# Nanobody variants against an SIS domain-containing protein

The target was an SIS domain-containing protein from Alphaproteobacteria, possibly a single domain of the full protein.

Target sequence: MTSSFTTMLLTALALLDKSTPDCNILSNEADRLLPELHHWASQQPIAERIVFVGSGALTHIARESALKIMELTGGKTPVLWDSALGFRHGPKSFVTPQTHVISLISSDPYTACYDNDLANELCSQFPTITQTTIGPGPGADIRIKTDLPDHWNAVLYVLAAQVLSVHWSAALGLNVDDPFAGQGTLTRVVSGVKLYPPEDA

The binder was a nanobody (VHH) of 117 residues.

Starting sequence: QWQLVESGGGLVQAGGSLRLSCTASGFTIDDARMGWYRQTAGNEREWVAFIIGDDYIEYADSVKGRFTISRDNAKNTVYLQMNSLKPEDTAVYYCAARDRLSGPWSWGQGTPVTVSS

Co-folded model of the target and the binder:
Amino acid sequence: MTSSFTTMLLTALALLDKSTPDCNILSNEADRLLPELHHWASQQPIAERIVFVGSGALTHIARESALKIMELTGGKTPVLWDSALGFRHGPKSFVTPQTHVISLISSDPYTACYDNDLANELCSQFPTITQTTIGPGPGADIRIKTDLPDHWNAVLYVLAAQVLSVHWSAALGLNVDDPFAGQGTLTRVVSGVKLYPPEDA
Amino acid sequence: QWQLVESGGGLVQAGGSLRLSCTASGFTIDDARMGWYRQTAGNEREWVAFIIGDDYIEYADSVKGRFTISRDNAKNTVYLQMNSLKPEDTAVYYCAARDRLSGPWSWGQGTPVTVSS
């Protein structure tokens, strides 16, 4: 099933693709980030469960990230996404001691305060979980080094999930399609991004 | 094995100051996410401050302007300087650390702080 989020993102990026400086910024950052993401992903054992959390536009990116995990692991890793507000106030019964929570931190400084507050408080409730924060702030575990707003950075946030999915799919013995194949305009926006094979397990 | 040992807690009057220390062994603090949490009886732990390398420090709103987190790499130690203490700062203070790339949080045993009115 093609996600309406993916379709809307591709349409928005296609309209902005006529803005040459934004395309180069994303391509250059993707090239820098991709080896770092492969290193990070190679250290992540297949989690019992994984959760992507984000607020505002990042909620949609969290959803897309979760779908990439589901697709590339063949549904073998239970996955959830939620808004930061929904996750903070909703039942967290999905979370187990071996859950990996990936928190997407906004480029907007005001929103980022709430995103970081949630991430910082999760270990109070779940002291054994694995946490990863992704965002442009210097405190993020995986730092996106652009000055772009969240909707432009969306492809970089999703790239983390795509790389992780490749590593986990290989660990599960599945064949992995190129995560950028058939993306059309999105692939052109992140031109120069290379898919690295997982390290031998 | 990552180990964290807190010290410096005690009894202090409101408006006073304390300096907490957290000495790490089994890893260097240079690249770890290091922080302080606190907990009152019957409540969840509340984060207080984080420091990551030399570049990033973050404080909870309730302590901003009053508390300062710092580190001494030579001593492999993180500090929490607590000034203008209030009775609501009374808690057990825990040092916490994790690898930025992976791994769960490691916790100290905690150091109690009591702020009397």

The site on the target included a helix carrying Asn120, Cys123 and Ser124, a strand around Gln131, and a loop carrying Pro138, Gly139 and Asp141. The target's stretch from His39 to Gln44 also formed part of it. Numbering is sequential along each chain and follows no antibody scheme. All structures and outcomes here were predicted by computation, and none was measured in an experiment.

In the starting model, the nanobody's framework lay against the Asn120 helix, CDR1 and CDR2 met the Gly139 loop, and CDR3 reached the strand. Each trial mutated the nanobody and was compared with the baseline, meaning the best design up to that point.

1. I52N, in CDR2, was predicted to improve binding. Ile52 had rested on target Gly139, whereas Asn52 only grazed that residue and Pro138. Elsewhere, binder Arg33 gained a hydrogen bond to target Asn120, binder Phe50 lost contact with it, and binder Arg100 settled against target Asp141. A small polar side chain may suit the backbone of this target loop better than a hydrophobic one, although the gain could also have come from the other shifts. I52N was carried forward.

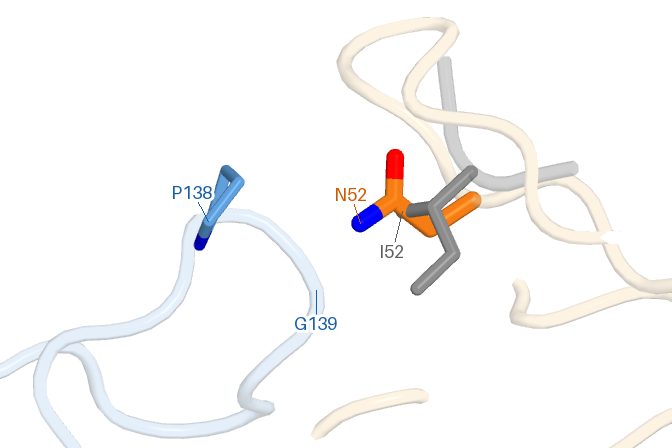
I52N beside target Pro138 and Gly139, with the old side chain in gray, the new one in orange and the target's residues in blue. Each close-up shows one of several predicted models, with close polar atoms joined by dashes; the description keeps to bonds found in a majority of the models.

2. With R100K, in CDR3, computed binding went up. Arg100 had lain against target Asp141 and hydrogen-bonded to its backbone. Lys100 kept the contact and the positive charge but not the hydrogen bond, while binder Phe50 returned to target Asn120. This exchange of contacts did not clearly explain the gain. R100K joined I52N in the baseline.

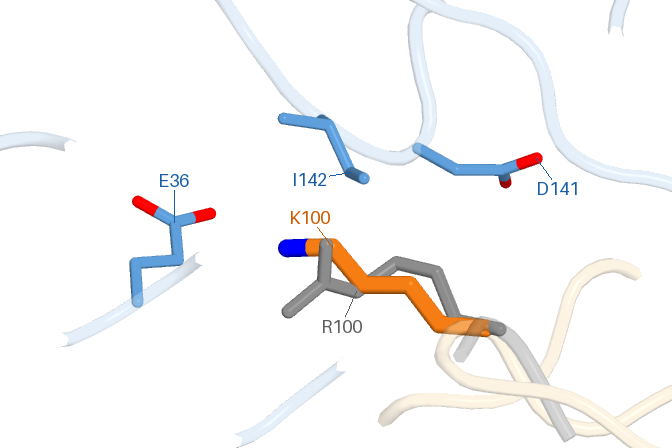
R100K with target Glu36, Asp141 and Ile142.

3. L101I, in CDR3, left computed binding about the same. Leu101 had used its backbone to hydrogen-bond with target Trp40 and Gln44. Ile101 retained the bond to Gln44, lost the one to Trp40 and leaned on target Gln43. The two hydrophobic isomers apparently offered contacts of similar value, and the baseline kept Leu101.

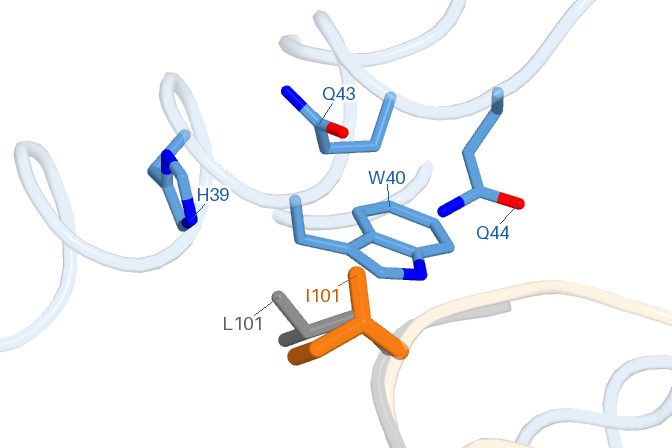
L101I with target His39, Trp40, Gln43 and Gln44.

4. The CDR3 mutation S102Y was predicted to be harmless, though it brought no gain. Ser102 had formed a hydrogen bond with target Gln44, while Tyr102 rested against the adjacent Gln43 instead. Binder Phe50 also lost its contact with target Asn120. Packing by the larger aromatic residue may have made up for these losses. The mutation was not kept.

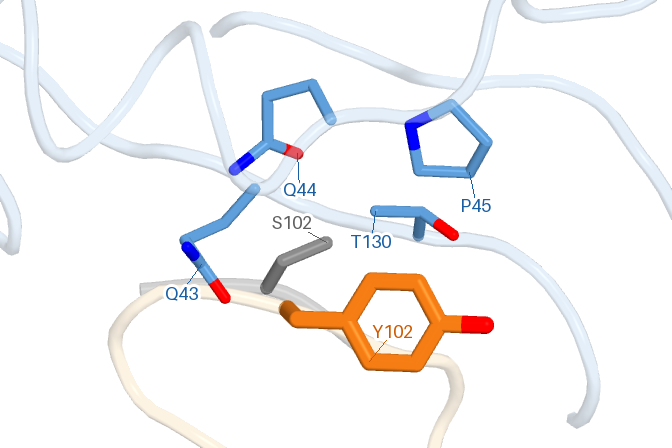
S102Y with target Gln43, Gln44, Pro45 and Thr130.

5. R98K, in CDR3, was predicted to impair binding severely. Like Arg98, Lys98 formed a salt bridge with target Asp141 and a hydrogen bond to the backbone of target Gln131, but it no longer packed against Gln131. Binder Trp105 lost its hydrogen bond to that glutamine, and binder Tyr37 lost one to the backbone of target Asn120. Binder Tyr37 and Trp47 picked up contacts with target Ser124. Positive charge alone seemed insufficient, perhaps because lysine lacks arginine's broad, flat guanidinium group to lay against the strand. Arg98 stayed.

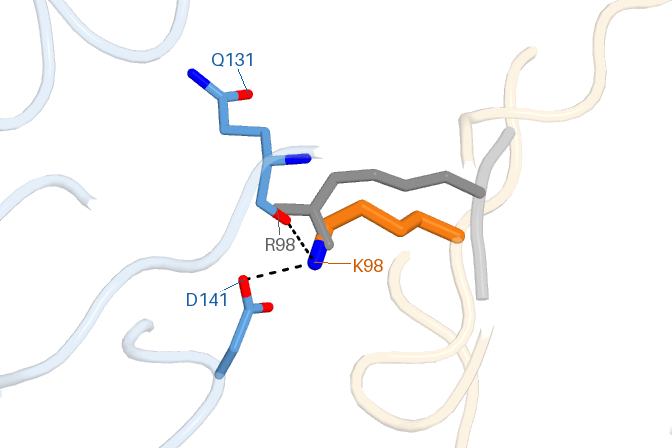
R98K with target Gln131 and Asp141.

6. Y56V, in CDR2, sent computed binding down. Both Tyr56 and Val56 sat against target Pro138 and Gly139. With valine, however, binder Asn52 lost a hydrogen bond that it made to the Pro138 backbone in the baseline, while binder Arg33 gained packing against target Asp141. An aromatic ring can cover a proline and glycine more fully than valine can, and it may also have helped to position Asn52. The baseline was unchanged.

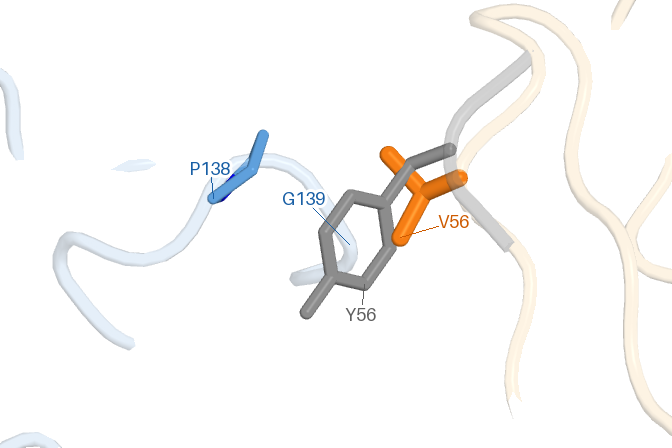
Y56V with target Pro138 and Gly139.

7. S102I, in CDR3, was predicted to be harmful. Ile102 traded serine's hydrogen bond with target Gln44 for packing against target Gln43, as tyrosine had done without penalty. This time, though, binder Arg33 lost its salt bridge to target Asp141, and binder Asn52 and Arg98 lost their hydrogen bonds to the backbones of target Pro138 and Gln131, respectively. Unlike serine and tyrosine, isoleucine branches next to the main chain, which may have altered the loop and disturbed the wider fit. Ser102 was retained.

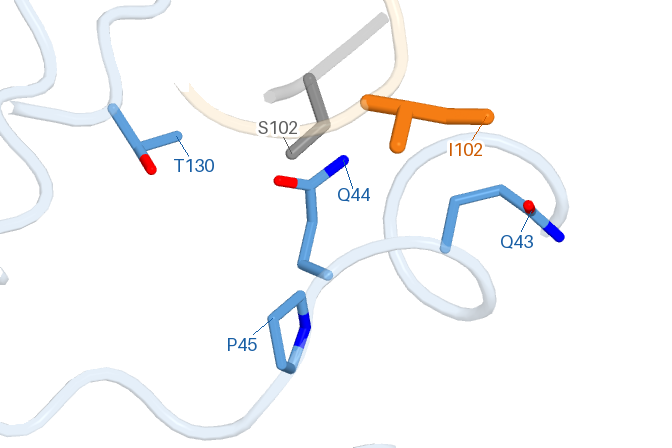
S102I with target Gln43, Gln44, Pro45 and Thr130.

8. After L101G, in CDR3, computed binding was essentially unchanged. Gly101 preserved the backbone hydrogen bond to target Trp40 and replaced the one to target Gln44 with one to target Thr132. Together with L101I, this suggested that the position worked mainly through its backbone in this baseline, since even removing the side chain was tolerated. The mutation was not carried forward.

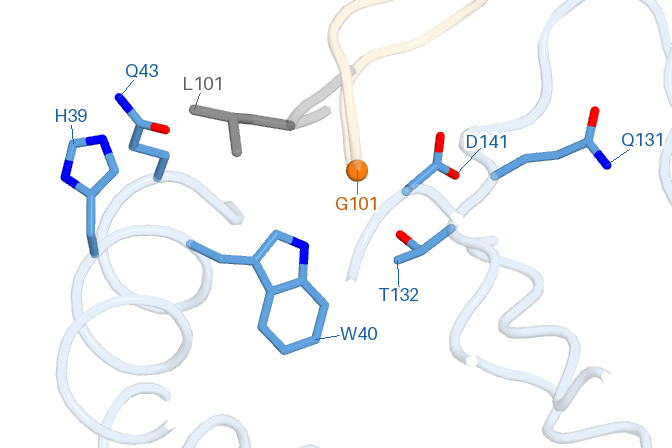
L101G with target His39, Trp40, Gln43, Gln131, Thr132 and Asp141.

9. N52Y, in CDR2, was predicted to impair binding. Asn52 had hydrogen-bonded to the backbone of target Pro138, whereas Tyr52 lay against target Gly139, much as the original isoleucine had. Both larger residues thus fared worse than asparagine, suggesting that a compact amide able to reach the backbone carbonyl was worth more here than packing. Asn52 remained in the baseline.

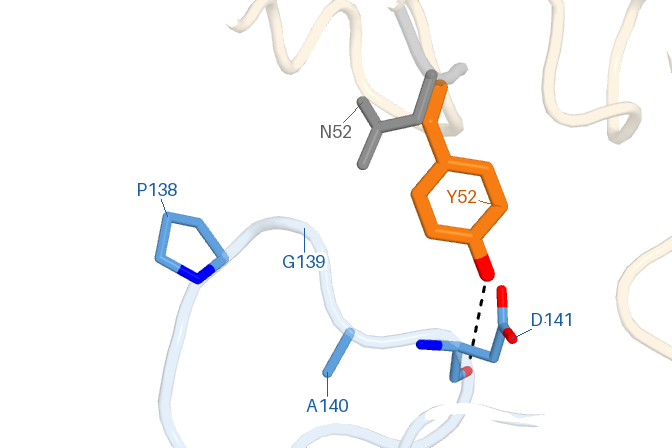
N52Y with target Pro138, Gly139, Ala140 and Asp141.

10. P104K, in CDR3, was predicted to be helpful. Pro104 had rested on target Thr128, while Lys104 hydrogen-bonded to target Thr130. Binder Gly103 gained a backbone-to-backbone hydrogen bond with target Gln131, and binder Leu101 came to lie against target His39 and Gln43. In exchange, binder Arg33 lost its links to target Gly139 and Asp141, and binder Arg98 lost its bond to the Gln131 backbone. Removing proline's rigid ring may have let CDR3 pair with the target strand, so the benefit need not have come from the lysine side chain alone. P104K entered the baseline alongside I52N and R100K.

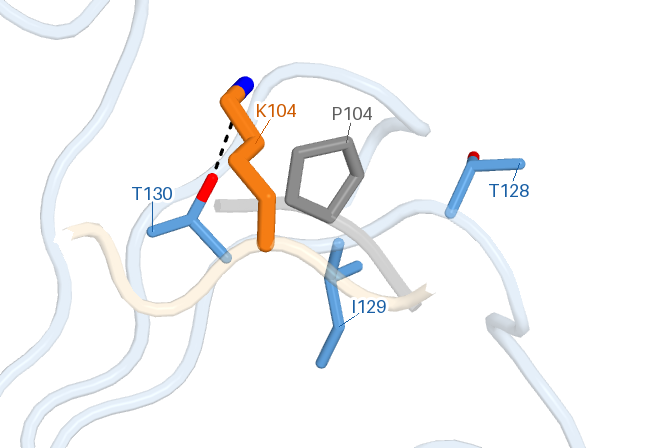
P104K with target Thr128, Ile129 and Thr130.

11. W105S, in CDR3, made little difference to computed binding. Trp105 had packed against target Cys123 and Gln131 and hydrogen-bonded to the latter, whereas Ser105 merely brushed target Cys123 and Pro127. Binder Tyr37 lost its hydrogen bond to the backbone of target Asn120, but it and binder Trp47 gained contacts with target Ser124. The framework may have compensated, or the indole ring may have contributed less than its contacts implied. The baseline kept Trp105.

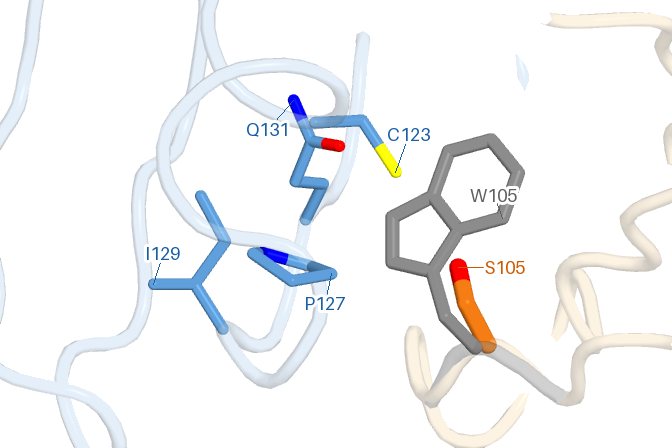
W105S with target Cys123, Pro127, Ile129 and Gln131.

12. W105Q, at the same position, was predicted to be neither helpful nor harmful. Gln105 maintained the contact with target Cys123 but not those with target Gln131. Binder Tyr37 and Phe50 lost their contacts with target Asn120, and binder Lys104 lost its bond to target Thr130. New packing appeared between binder Tyr37 and target Ser124, and between binder Lys100 and target Asp141. The interface again seemed able to adjust to a smaller polar residue here, and the baseline stood.

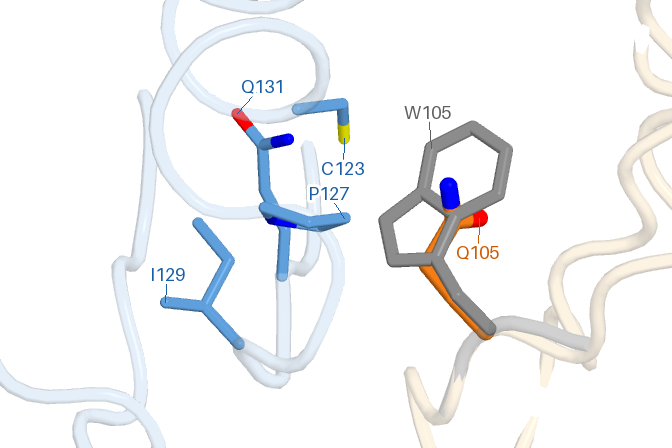
W105Q with target Cys123, Pro127, Ile129 and Gln131.

13. With G103T, in CDR3, computed binding went down. Gly103 had paired its backbone with that of target Gln131, but Thr103 only skimmed target Thr130. Binder Lys104 also lost its hydrogen bond to Thr130, although binder Arg33 recovered one to the backbone of target Gly139. Glycine can adopt conformations that are difficult for a branched residue, and the loop probably needed that freedom to approach the strand. Gly103 was kept.

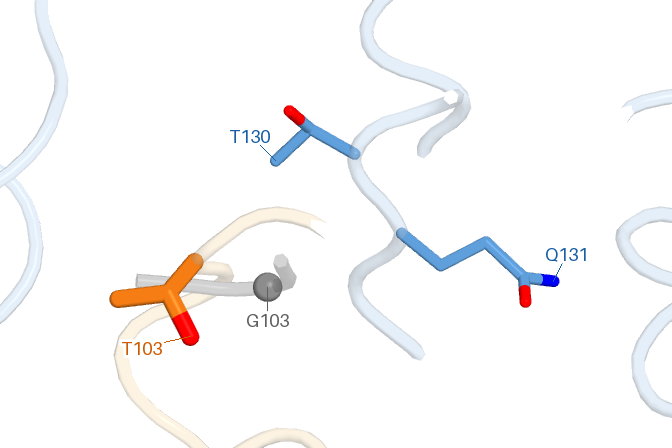
G103T with target Thr130 and Gln131.

14. The CDR3 mutation R98Y was predicted to be very harmful. Arg98 had packed against target Gln131 and formed a salt bridge with target Asp141. The variant could not be placed reliably on the target, so its contacts were unknown. Tyrosine offers a flat surface without a positive charge, while lysine had offered the reverse, which suggested that this position needed both. The mutation was discarded.

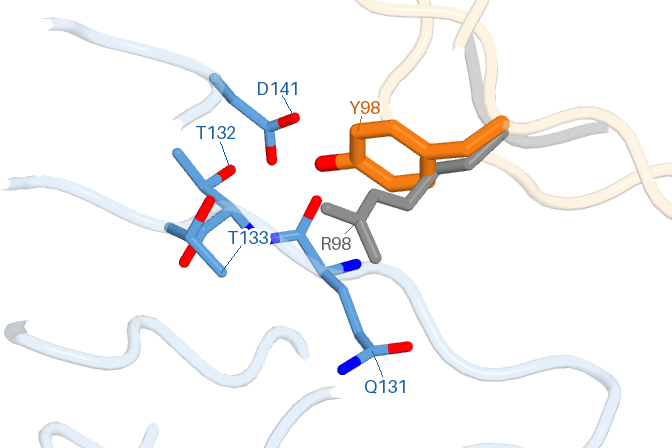
R98Y, with the variant laid onto the baseline's pose, beside target Gln131, Thr132, Thr133 and Asp141.

15. Y56D, in CDR2, was predicted to impair binding. Tyr56 had covered target Pro138 and Gly139, whereas Asp56 reached only Pro138. Binder Arg45 also stopped packing against target Ser124. Since hydrophobic valine and charged aspartate both fell short, the missing ring was the simplest shared explanation. Tyr56 stayed.

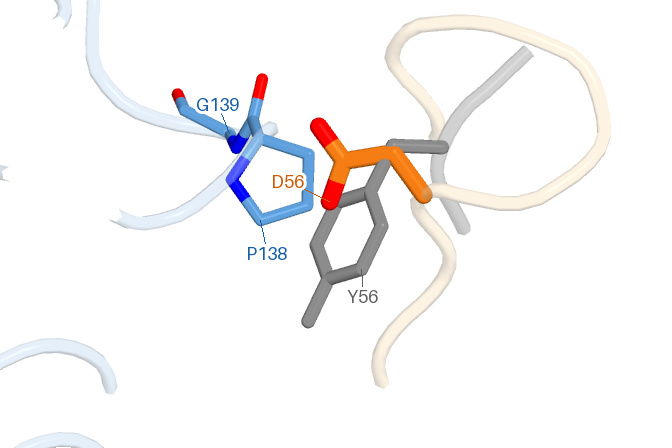
Y56D with target Pro138 and Gly139.

The best design overall was I52N+R100K+P104K. Its predicted binding was far better than that of the starting design, and its interface was modelled with confidence.

Final sequence: QWQLVESGGGLVQAGGSLRLSCTASGFTIDDARMGWYRQTAGNEREWVAFINGDDYIEYADSVKGRFTISRDNAKNTVYLQMNSLKPEDTAVYYCAARDKLSGKWSWGQGTPVTVSS

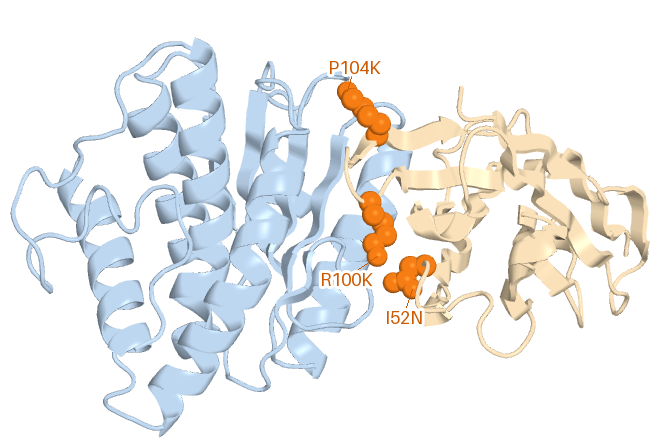
The whole final complex, with the target in pale blue, the nanobody in pale orange and the side chains of I52N+R100K+P104K as orange spheres.

Against this target, the predictions most strongly favored arginine at binder position 98, lying against target Gln131 and pairing with target Asp141. Further along CDR3, they favored glycine at 103 for backbone pairing with the target strand, and lysine over proline at 104, beside target Thr130. Lysine was also preferred to arginine at 100, for no clear structural reason. In CDR2, they favored a small hydrogen-bonding residue at 52 and an aromatic ring at 56, both facing target Pro138 and Gly139. Binder Tyr37, Arg45, Trp47, Phe50 and Trp107 covered the target's Asn120 helix, but their importance went untested.

Binder positions 101 and 105 tolerated the substitutions tried, and 102 accepted tyrosine. The predictions argued against replacing Arg98 even with lysine, shrinking Tyr56, putting a large hydrophobic residue at 52, or placing a side chain that branches next to the backbone at 102 or 103.